Engineer: The site on this Rieske domain-containing protein from Myxococcia mixes hydrophobic side chains, charges and exposed backbone across strands and loops. A helical minibinder has to cover the greasy parts without stranding polar groups.

The target: MAGLLLGALVLGGCEDIYPEVVVVNRTGEKILLRNASFSGCLWQQVLAFGESSSPGRCLPGEDRVHFQKLDVGSYCQQQAEDGTIDGVCACSQGQCLPADSDPDLVNERPLWFNYQTVTSYRVGYGEFHLVEITCEDWEQDFSVPGPYGH

The starting binder: QEEERLLEPAEEILEQYLDEAEEIENEHFKKRLQKLIKRFRKIVKKNPKNAERLLKQFAQQFNNFMWILSDSDDPDDIEFYLDQFEDFVDRLEQ

In silico complex, binder last:
Amino acid sequence: MAGLLLGALVLGGCEDIYPEVVVVNRTGEKILLRNASFSGCLWQQVLAFGESSSPGRCLPGEDRVHFQKLDVGSYCQQQAEDGTIDGVCACSQGQCLPADSDPDLVNERPLWFNYQTVTSYRVGYGEFHLVEITCEDWEQDFSVPGPYGH
Amino acid sequence: QEEERLLEPAEEILEQYLDEAEEIENEHFKKRLQKLIKRFRKIVKKNPKNAERLLKQFAQQFNNFMWILSDSDDPDDIEFYLDQFEDFVDRLEQ
Repeated sequence: MAGLLLGALVLGGCEDIYPEVVVVNRTGEKILLRNASFSGCLWQQVLAFGESSSPGRCLPGEDRVHFQKLDVGSYCQQQAEDGTIDGVCACSQGQCLPADSDPDLVNERPLWFNYQTVTSYRVGYGEFHLVEITCEDWEQDFSVPGPYGH
Repeated sequence: QEEERLLEPAEEILEQYLDEAEEIENEHFKKRLQKLIKRFRKIVKKNPKNAERLLKQFAQQFNNFMWILSDSDDPDDIEFYLDQFEDFVDRLEQ
């Protein structure tokens, strides 16, 4: 009895563990995400289409994923060096994209805009969740400071 | 001890927040944020049964501040949000 109880206590420690969450950028091939946050987790990573965040230990409960979004073309123009930052840009000889990016986005507005998923996700103790941020499942996020996307 | 078990998951997340704060380049904002996290840790230790609820409220403030820090070039803007975050922690201290 005692040996089984001790073994069970060791294994039972997983049920007291906050949920582990990974977020995935499934928004679109030309869309970058960064600063995803969810239920106490914050991922300051830039996620290209199809990329997963590192695992985060989040609080149990229900939340939406909050994130920032950027068009790849504008980002790659500013990454004209050797392409060391990501693989979504095609860089050669110090240039990653033509210099004719949308000047209204670069000159008048911040490049990254704030959004949240329309879908809420519930996570609990001892669970693992992979959360996909999909193409049509986002809206403006007024719960955080601007700027806000259109 | 039962109180220690209630606090262990919260302590893990607070250590994660301290690690994230350590990466902040501006020493003034880094040190103020680390001080707030440590003050909040003391509040949680005094209230183990409320740790999860308190941490949810703190996490919202922490994530909002980190967003401002990443997006703003105006140090007065950053200072204003950090002041609001500190007011939140002050209210929790009684």

Analyst: All structures and outcomes here are computed, and none is measured. Each design edits the running best, initially this starting binder, and replaces it only if it ranks higher.

Engineer: Glu12Gln changes a residue in the binder's first helix that forms a salt bridge with target Arg57. Where does it land relative to the running best?

Analyst: On par, by prediction. Gln12 only grazes the arginine, so that charge pair seems dispensable.

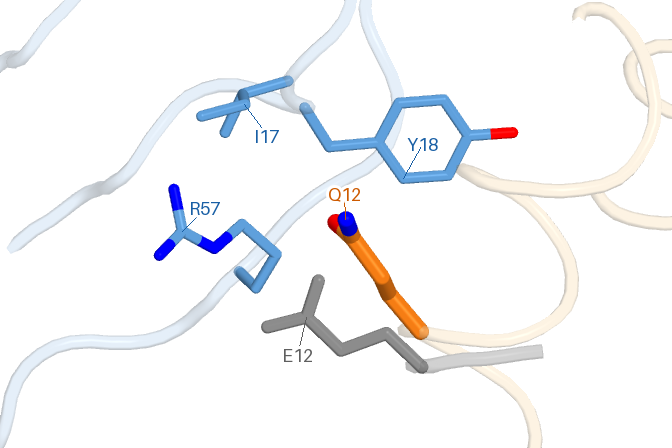
Glu12Gln beside target Tyr18 and Arg57, with the old side chain gray, the new one orange and target residues blue. In every panel, a dashed line is a polar contact in that particular model; the text counts only contacts that most of the models share.

Engineer: Next door, Ile13 packs against target Tyr18, Cys58 and Leu59. Does Ile13Glu undermine the interface?

Analyst: Yes, severely, in the prediction. No reliable pose emerges, probably because a carboxylate is costly to bury in that hydrophobic patch.

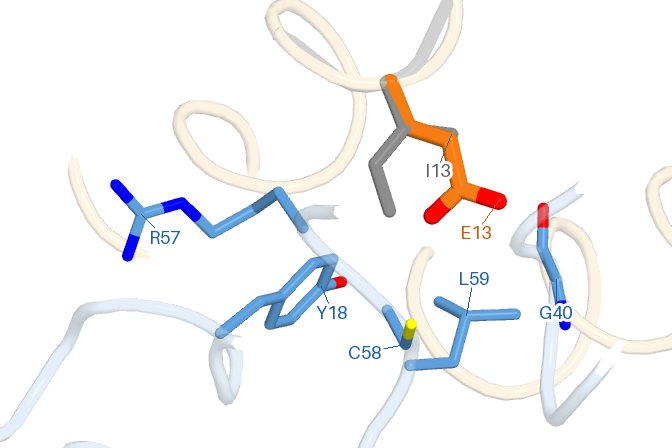
Ile13Glu laid onto the earlier pose, near target Tyr18, Cys58 and Leu59.

Engineer: In the third helix, Asn64 brushes target Ser143 and Val144. Is Asn64Val beneficial, detrimental or neutral?

Analyst: Detrimental, as modelled. The pose shifts, leaving Val64 grazing target Asn35 and Gln68, and hydrogen bonds to the backbone of target Cys41 and Pro60 disappear. The branched side chain may seat the helix differently.

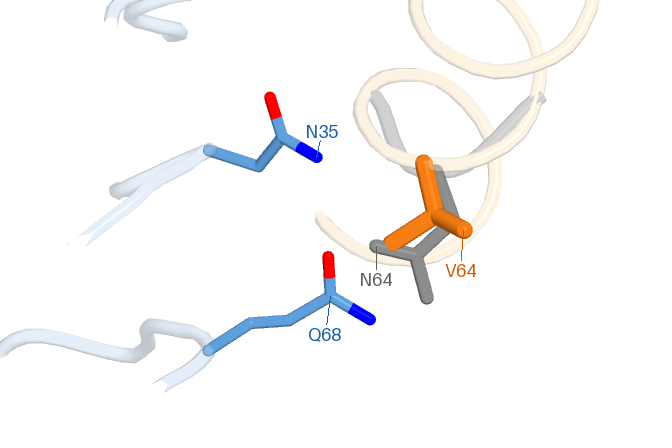
Asn64Val near target Asn35 and Gln68, with the old binder laid onto the new pose.

Engineer: Back in the first helix, Ala10 lightly touches target Tyr18. Is Ala10Thr harmful or helpful?

Analyst: Harmful, apparently, and the predicted pose becomes uncertain. Threonine may crowd the spot or weaken the helix; so faint a contact doesn't settle it.

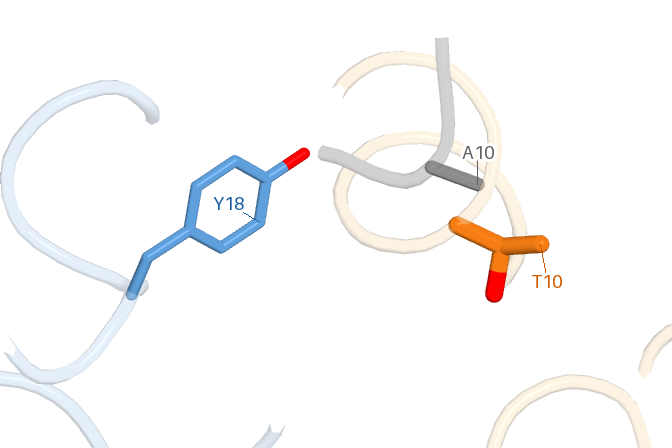
Ala10Thr beside target Tyr18.

Engineer: Ile68, in the third helix, rests on target Pro145. Where does Ile68Val rank?

Analyst: Level with the running best, computationally. Valine still reaches the proline, so the extra carbon appears unnecessary.

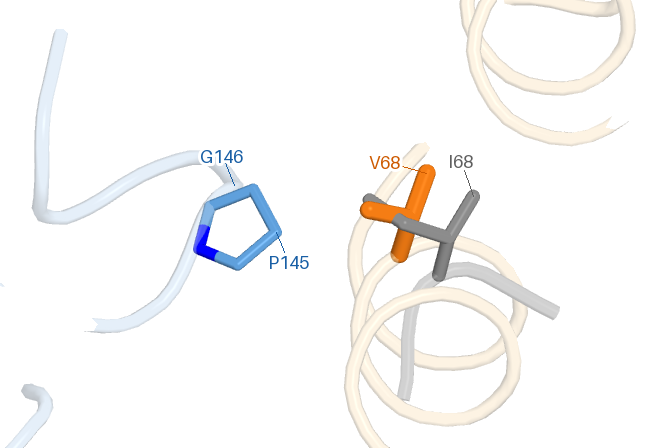
Ile68Val beside target Pro145 and Gly146.

Engineer: Binder Pro9 packs against target Tyr18, while Asn63 lies against target Ser37 and hydrogen-bonds to the backbone of target Cys41. Does Pro9Thr+Asn63Asp undercut the running best?

Analyst: Yes, the predicted drop is large, with no trustworthy pose. Threonine may fit the tyrosine poorly, and aspartate lacks asparagine's side-chain hydrogen-bond donor, but the effects can't be separated.

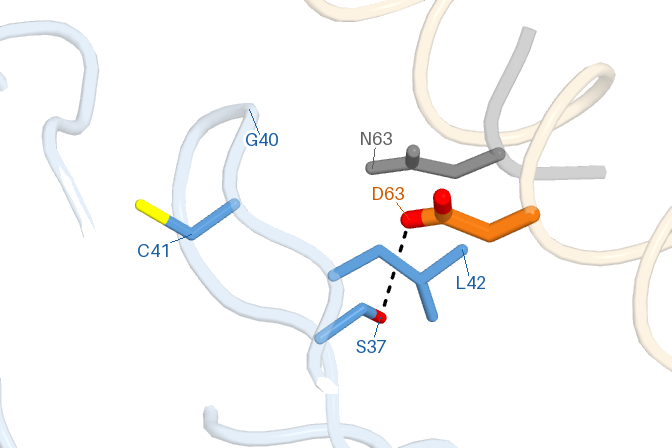
Asn63Asp near target Ser37, Cys41 and Leu42.

Engineer: Glu23, in the first helix, has no steady target contact. Lys56, in the third, lies against target Leu59 and hydrogen-bonds to the backbone of target Pro60. Which label suits Glu23Asn+Lys56Arg?

Analyst: Beneficial, by prediction, and it becomes the running best. Arg56 keeps both contacts, while Asn23 still has no steady partner. Binder Glu12, Leu55 and Ala59 gain packing against target Arg57, Tyr18 and Gly40, respectively. That suggests closer seating, though neither edit can take sole credit.

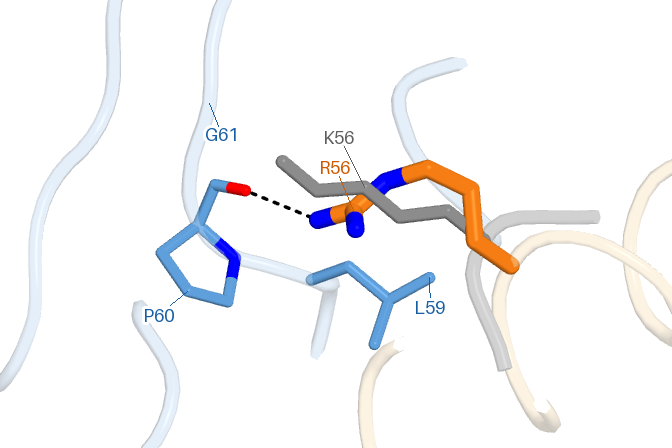
Lys56Arg beside target Leu59, Pro60 and Gly61.

Engineer: Leu55, in the third helix, now touches target Tyr18 and Leu59. Does Leu55Met hurt or help?

Analyst: It is expected to hurt. Met55 keeps only the leucine contact. Despite gains elsewhere, binder Glu52 loses target Pro60 and Tyr125, and Arg56 loses its packing on target Leu59. Leucine's branched shape may support this cluster better.

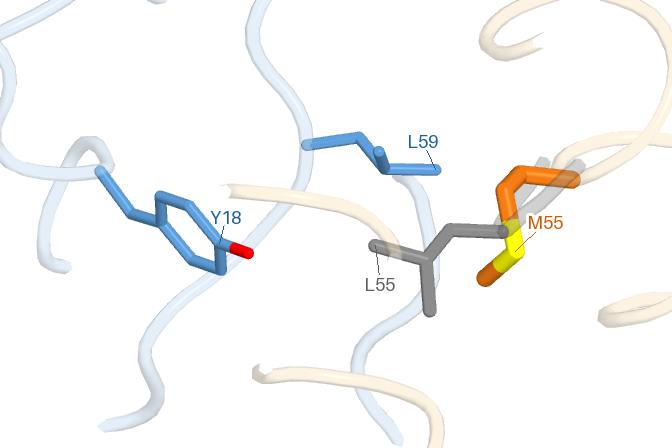
Leu55Met beside target Tyr18 and Leu59.

Engineer: Near that helix's end, Asp71 forms a salt bridge with target Arg34 and a hydrogen bond with target Gln68. Where does Asp71His fall?

Analyst: Below the running best, as computed. His71 packs against target Pro147 instead, and binder Trp67 loses its packing on target Asn35. The carboxylate probably helps anchor this end.

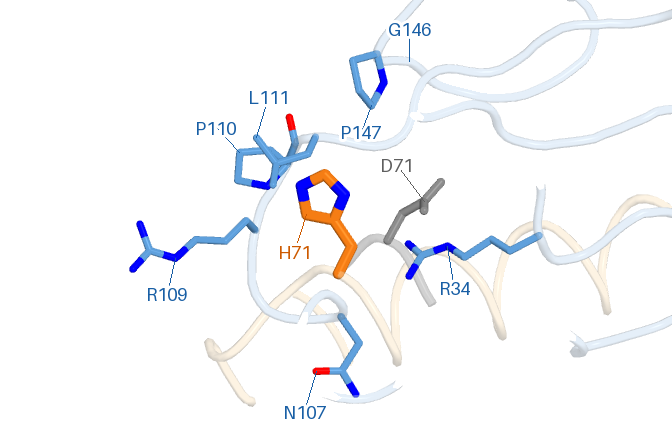
Asp71His near target Arg34 and Pro147.

Engineer: Pro9Trp, alone, replaces the binder proline against target Tyr18. Does it weaken the design?

Analyst: Yes, greatly, in the model, and no dependable pose remains. Proline's compact ring, or its effect on the helix backbone, may be what suits this spot, which could also explain the threonine result.

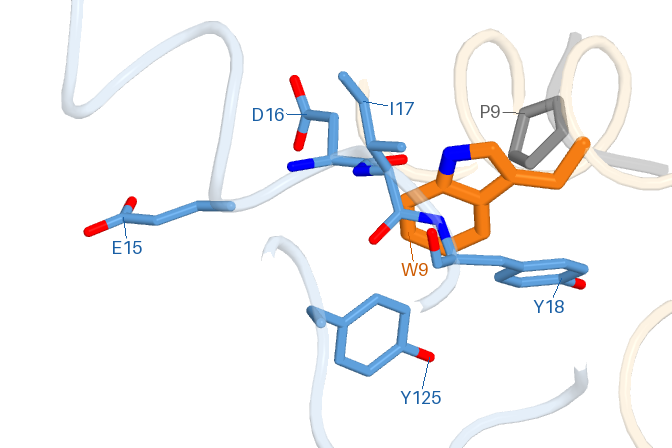
Pro9Trp laid onto the earlier pose, near target Asp16 and Tyr18.

Engineer: Binder Asn23 has no steady target partner. How would you label Asn23Tyr?

Analyst: Neutral, by prediction, so asparagine stays. Tyr23 finds no lasting contact either, suggesting a tolerant position at the rim.

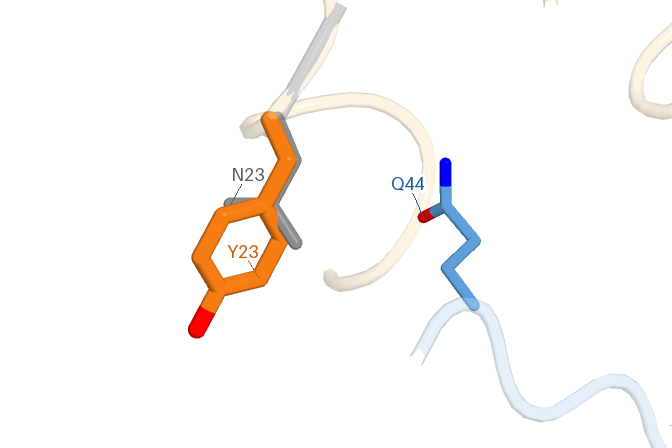
Asn23Tyr near target Gln44.

Engineer: Pro9Val+Trp67Ser changes that proline on target Tyr18 and a third-helix tryptophan. Trp67 hydrogen-bonds to the backbone of target Asn35 and packs among target Asn35, His66, Phe67, Gln68, Asn114 and Val144. Harmful or helpful?

Analyst: Very harmful, apparently, with no convincing pose predicted. Serine can hardly fill the indole's space, but every design lacking Pro9 has fallen sharply, so the tryptophan's share is unknown.

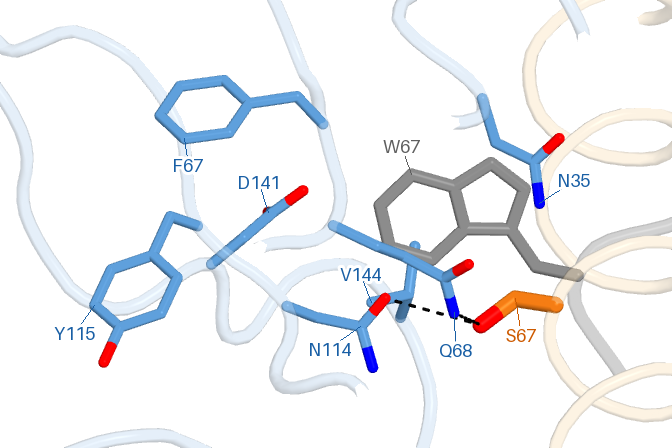
Trp67Ser among target Asn35, Phe67, Gln68, Asn114 and Val144.

Engineer: Glu20, in the first helix, just reaches target Leu42. Where does Glu20Asn land?

Analyst: Above the running best in the prediction, so it carries forward. Asn20 brushes target Leu42 and Gln44, and binder Ser70 gains a backbone hydrogen bond to target Arg109. Removing charge beside the leucine may help, though such light contacts explain little.

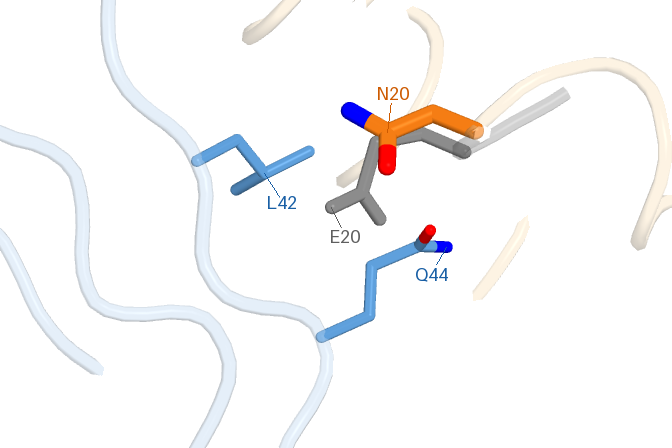
Glu20Asn beside target Leu42 and Gln44.

Engineer: Binder Asn63 still hydrogen-bonds to the backbone of target Cys41. Does Asn63Arg undermine what already works?

Analyst: No, it is predicted to build on it and becomes the running best. Arg63 gives up that bond but packs against target Ser37, Leu42 and His66. Binder Asn20 gains hydrogen bonds with target Leu42 and Gln44, and Tyr17 packs on target Gly40, although Leu55 loses target Tyr18. Arginine's reach probably covers surface that asparagine and aspartate cannot.

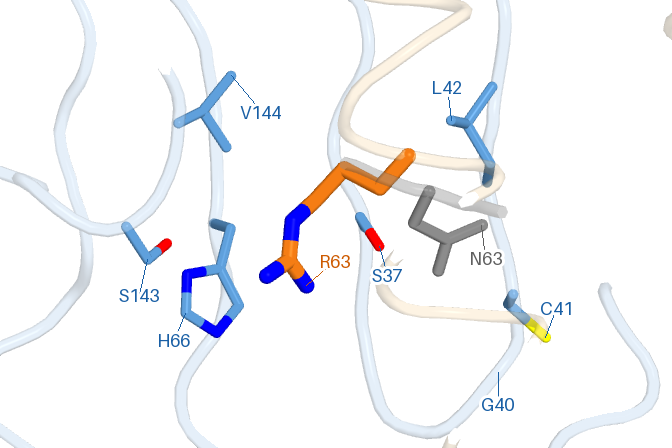
Asn63Arg near target Ser37, Cys41, Leu42 and His66.

Engineer: In the first helix, Arg5 packs against target Asp16 and forms a salt bridge with it. Tyr17 packs against target Gly40 and hydrogen-bonds to its backbone. Is Arg5Gln+Tyr17Met beneficial, detrimental or neutral?

Analyst: Neutral, as modelled, and not kept. Gln5 has no steady contact and Met17 only skims the glycine. Those interactions seem expendable, although one edit could mask the other.

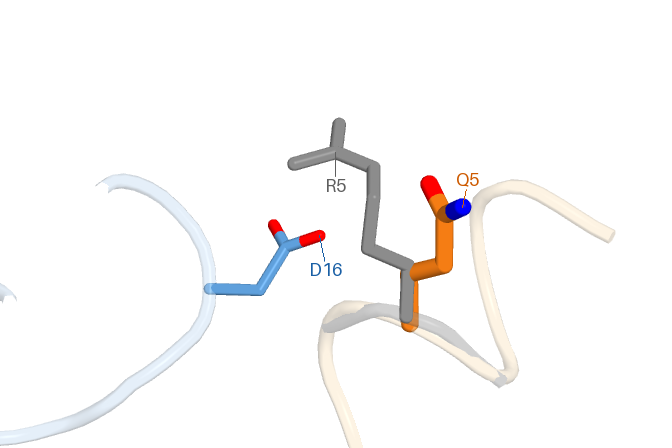
Arg5Gln near target Asp16.

Engineer: Ser70, in the third helix, hydrogen-bonds to target Asn35. Does Ser70Glu do harm or good?

Analyst: Harm, the prediction says. Glu70 keeps that bond and adds packing and a salt bridge with target Arg34. However, binder Asn20 loses its bonds with target Leu42 and Gln44, and Tyr17 its packing on target Gly40. The longer side chain may nudge the first helix away.

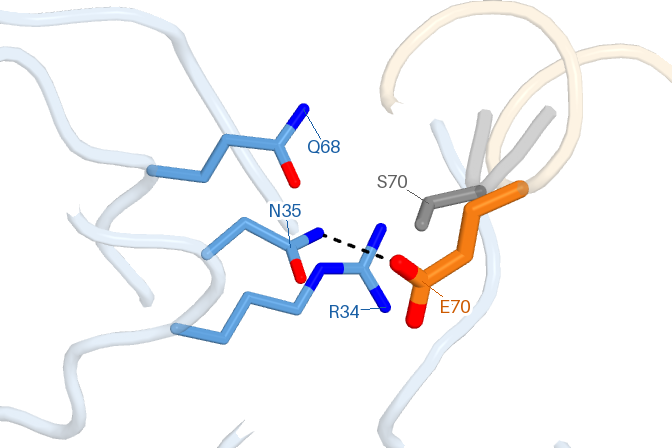
Ser70Glu beside target Arg34, Asn35 and Gln68.

Engineer: Which design comes out best overall?

Analyst: The one carrying Glu20Asn+Glu23Asn+Lys56Arg+Asn63Arg. It ranks far above the start, with a confidently predicted interface in which Asn23 now also hydrogen-bonds to target Gln44.

Its sequence: QEEERLLEPAEEILEQYLDNAENIENEHFKKRLQKLIKRFRKIVKKNPKNAERLLRQFAQQFRNFMWILSDSDDPDDIEFYLDQFEDFVDRLEQ

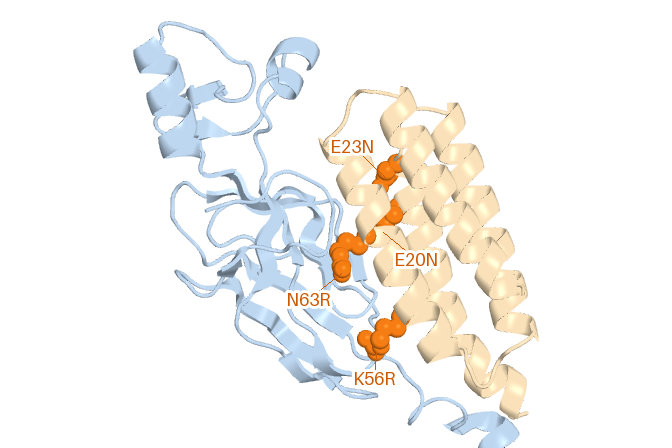
The final complex, target pale blue and binder pale orange, with side chains that differ from the start as orange spheres.

Engineer: So what does this target want from a binder?

Analyst: The predictions favor compact nonpolar residues around target Tyr18 and Leu59: binder Pro9, Ala10, Ile13 and Leu55. Along the third helix, they favor Arg63 reaching across target Ser37, Leu42 and His66, a small Ser70 at target Asn35, and an acidic Asp71 facing target Arg34. Trp67 has the broadest contacts, though it is never edited alone. Neutral Asn20 suits target Leu42 and Gln44, while Arg56 has support only together with Asn23. Binder position 68 accepts isoleucine or valine, and the salt bridges from Arg5 and Glu12 look optional.

They argue against charge at binder position 13, replacing Pro9, threonine at 10, valine at 64, and adding a local salt bridge at the cost of contacts elsewhere.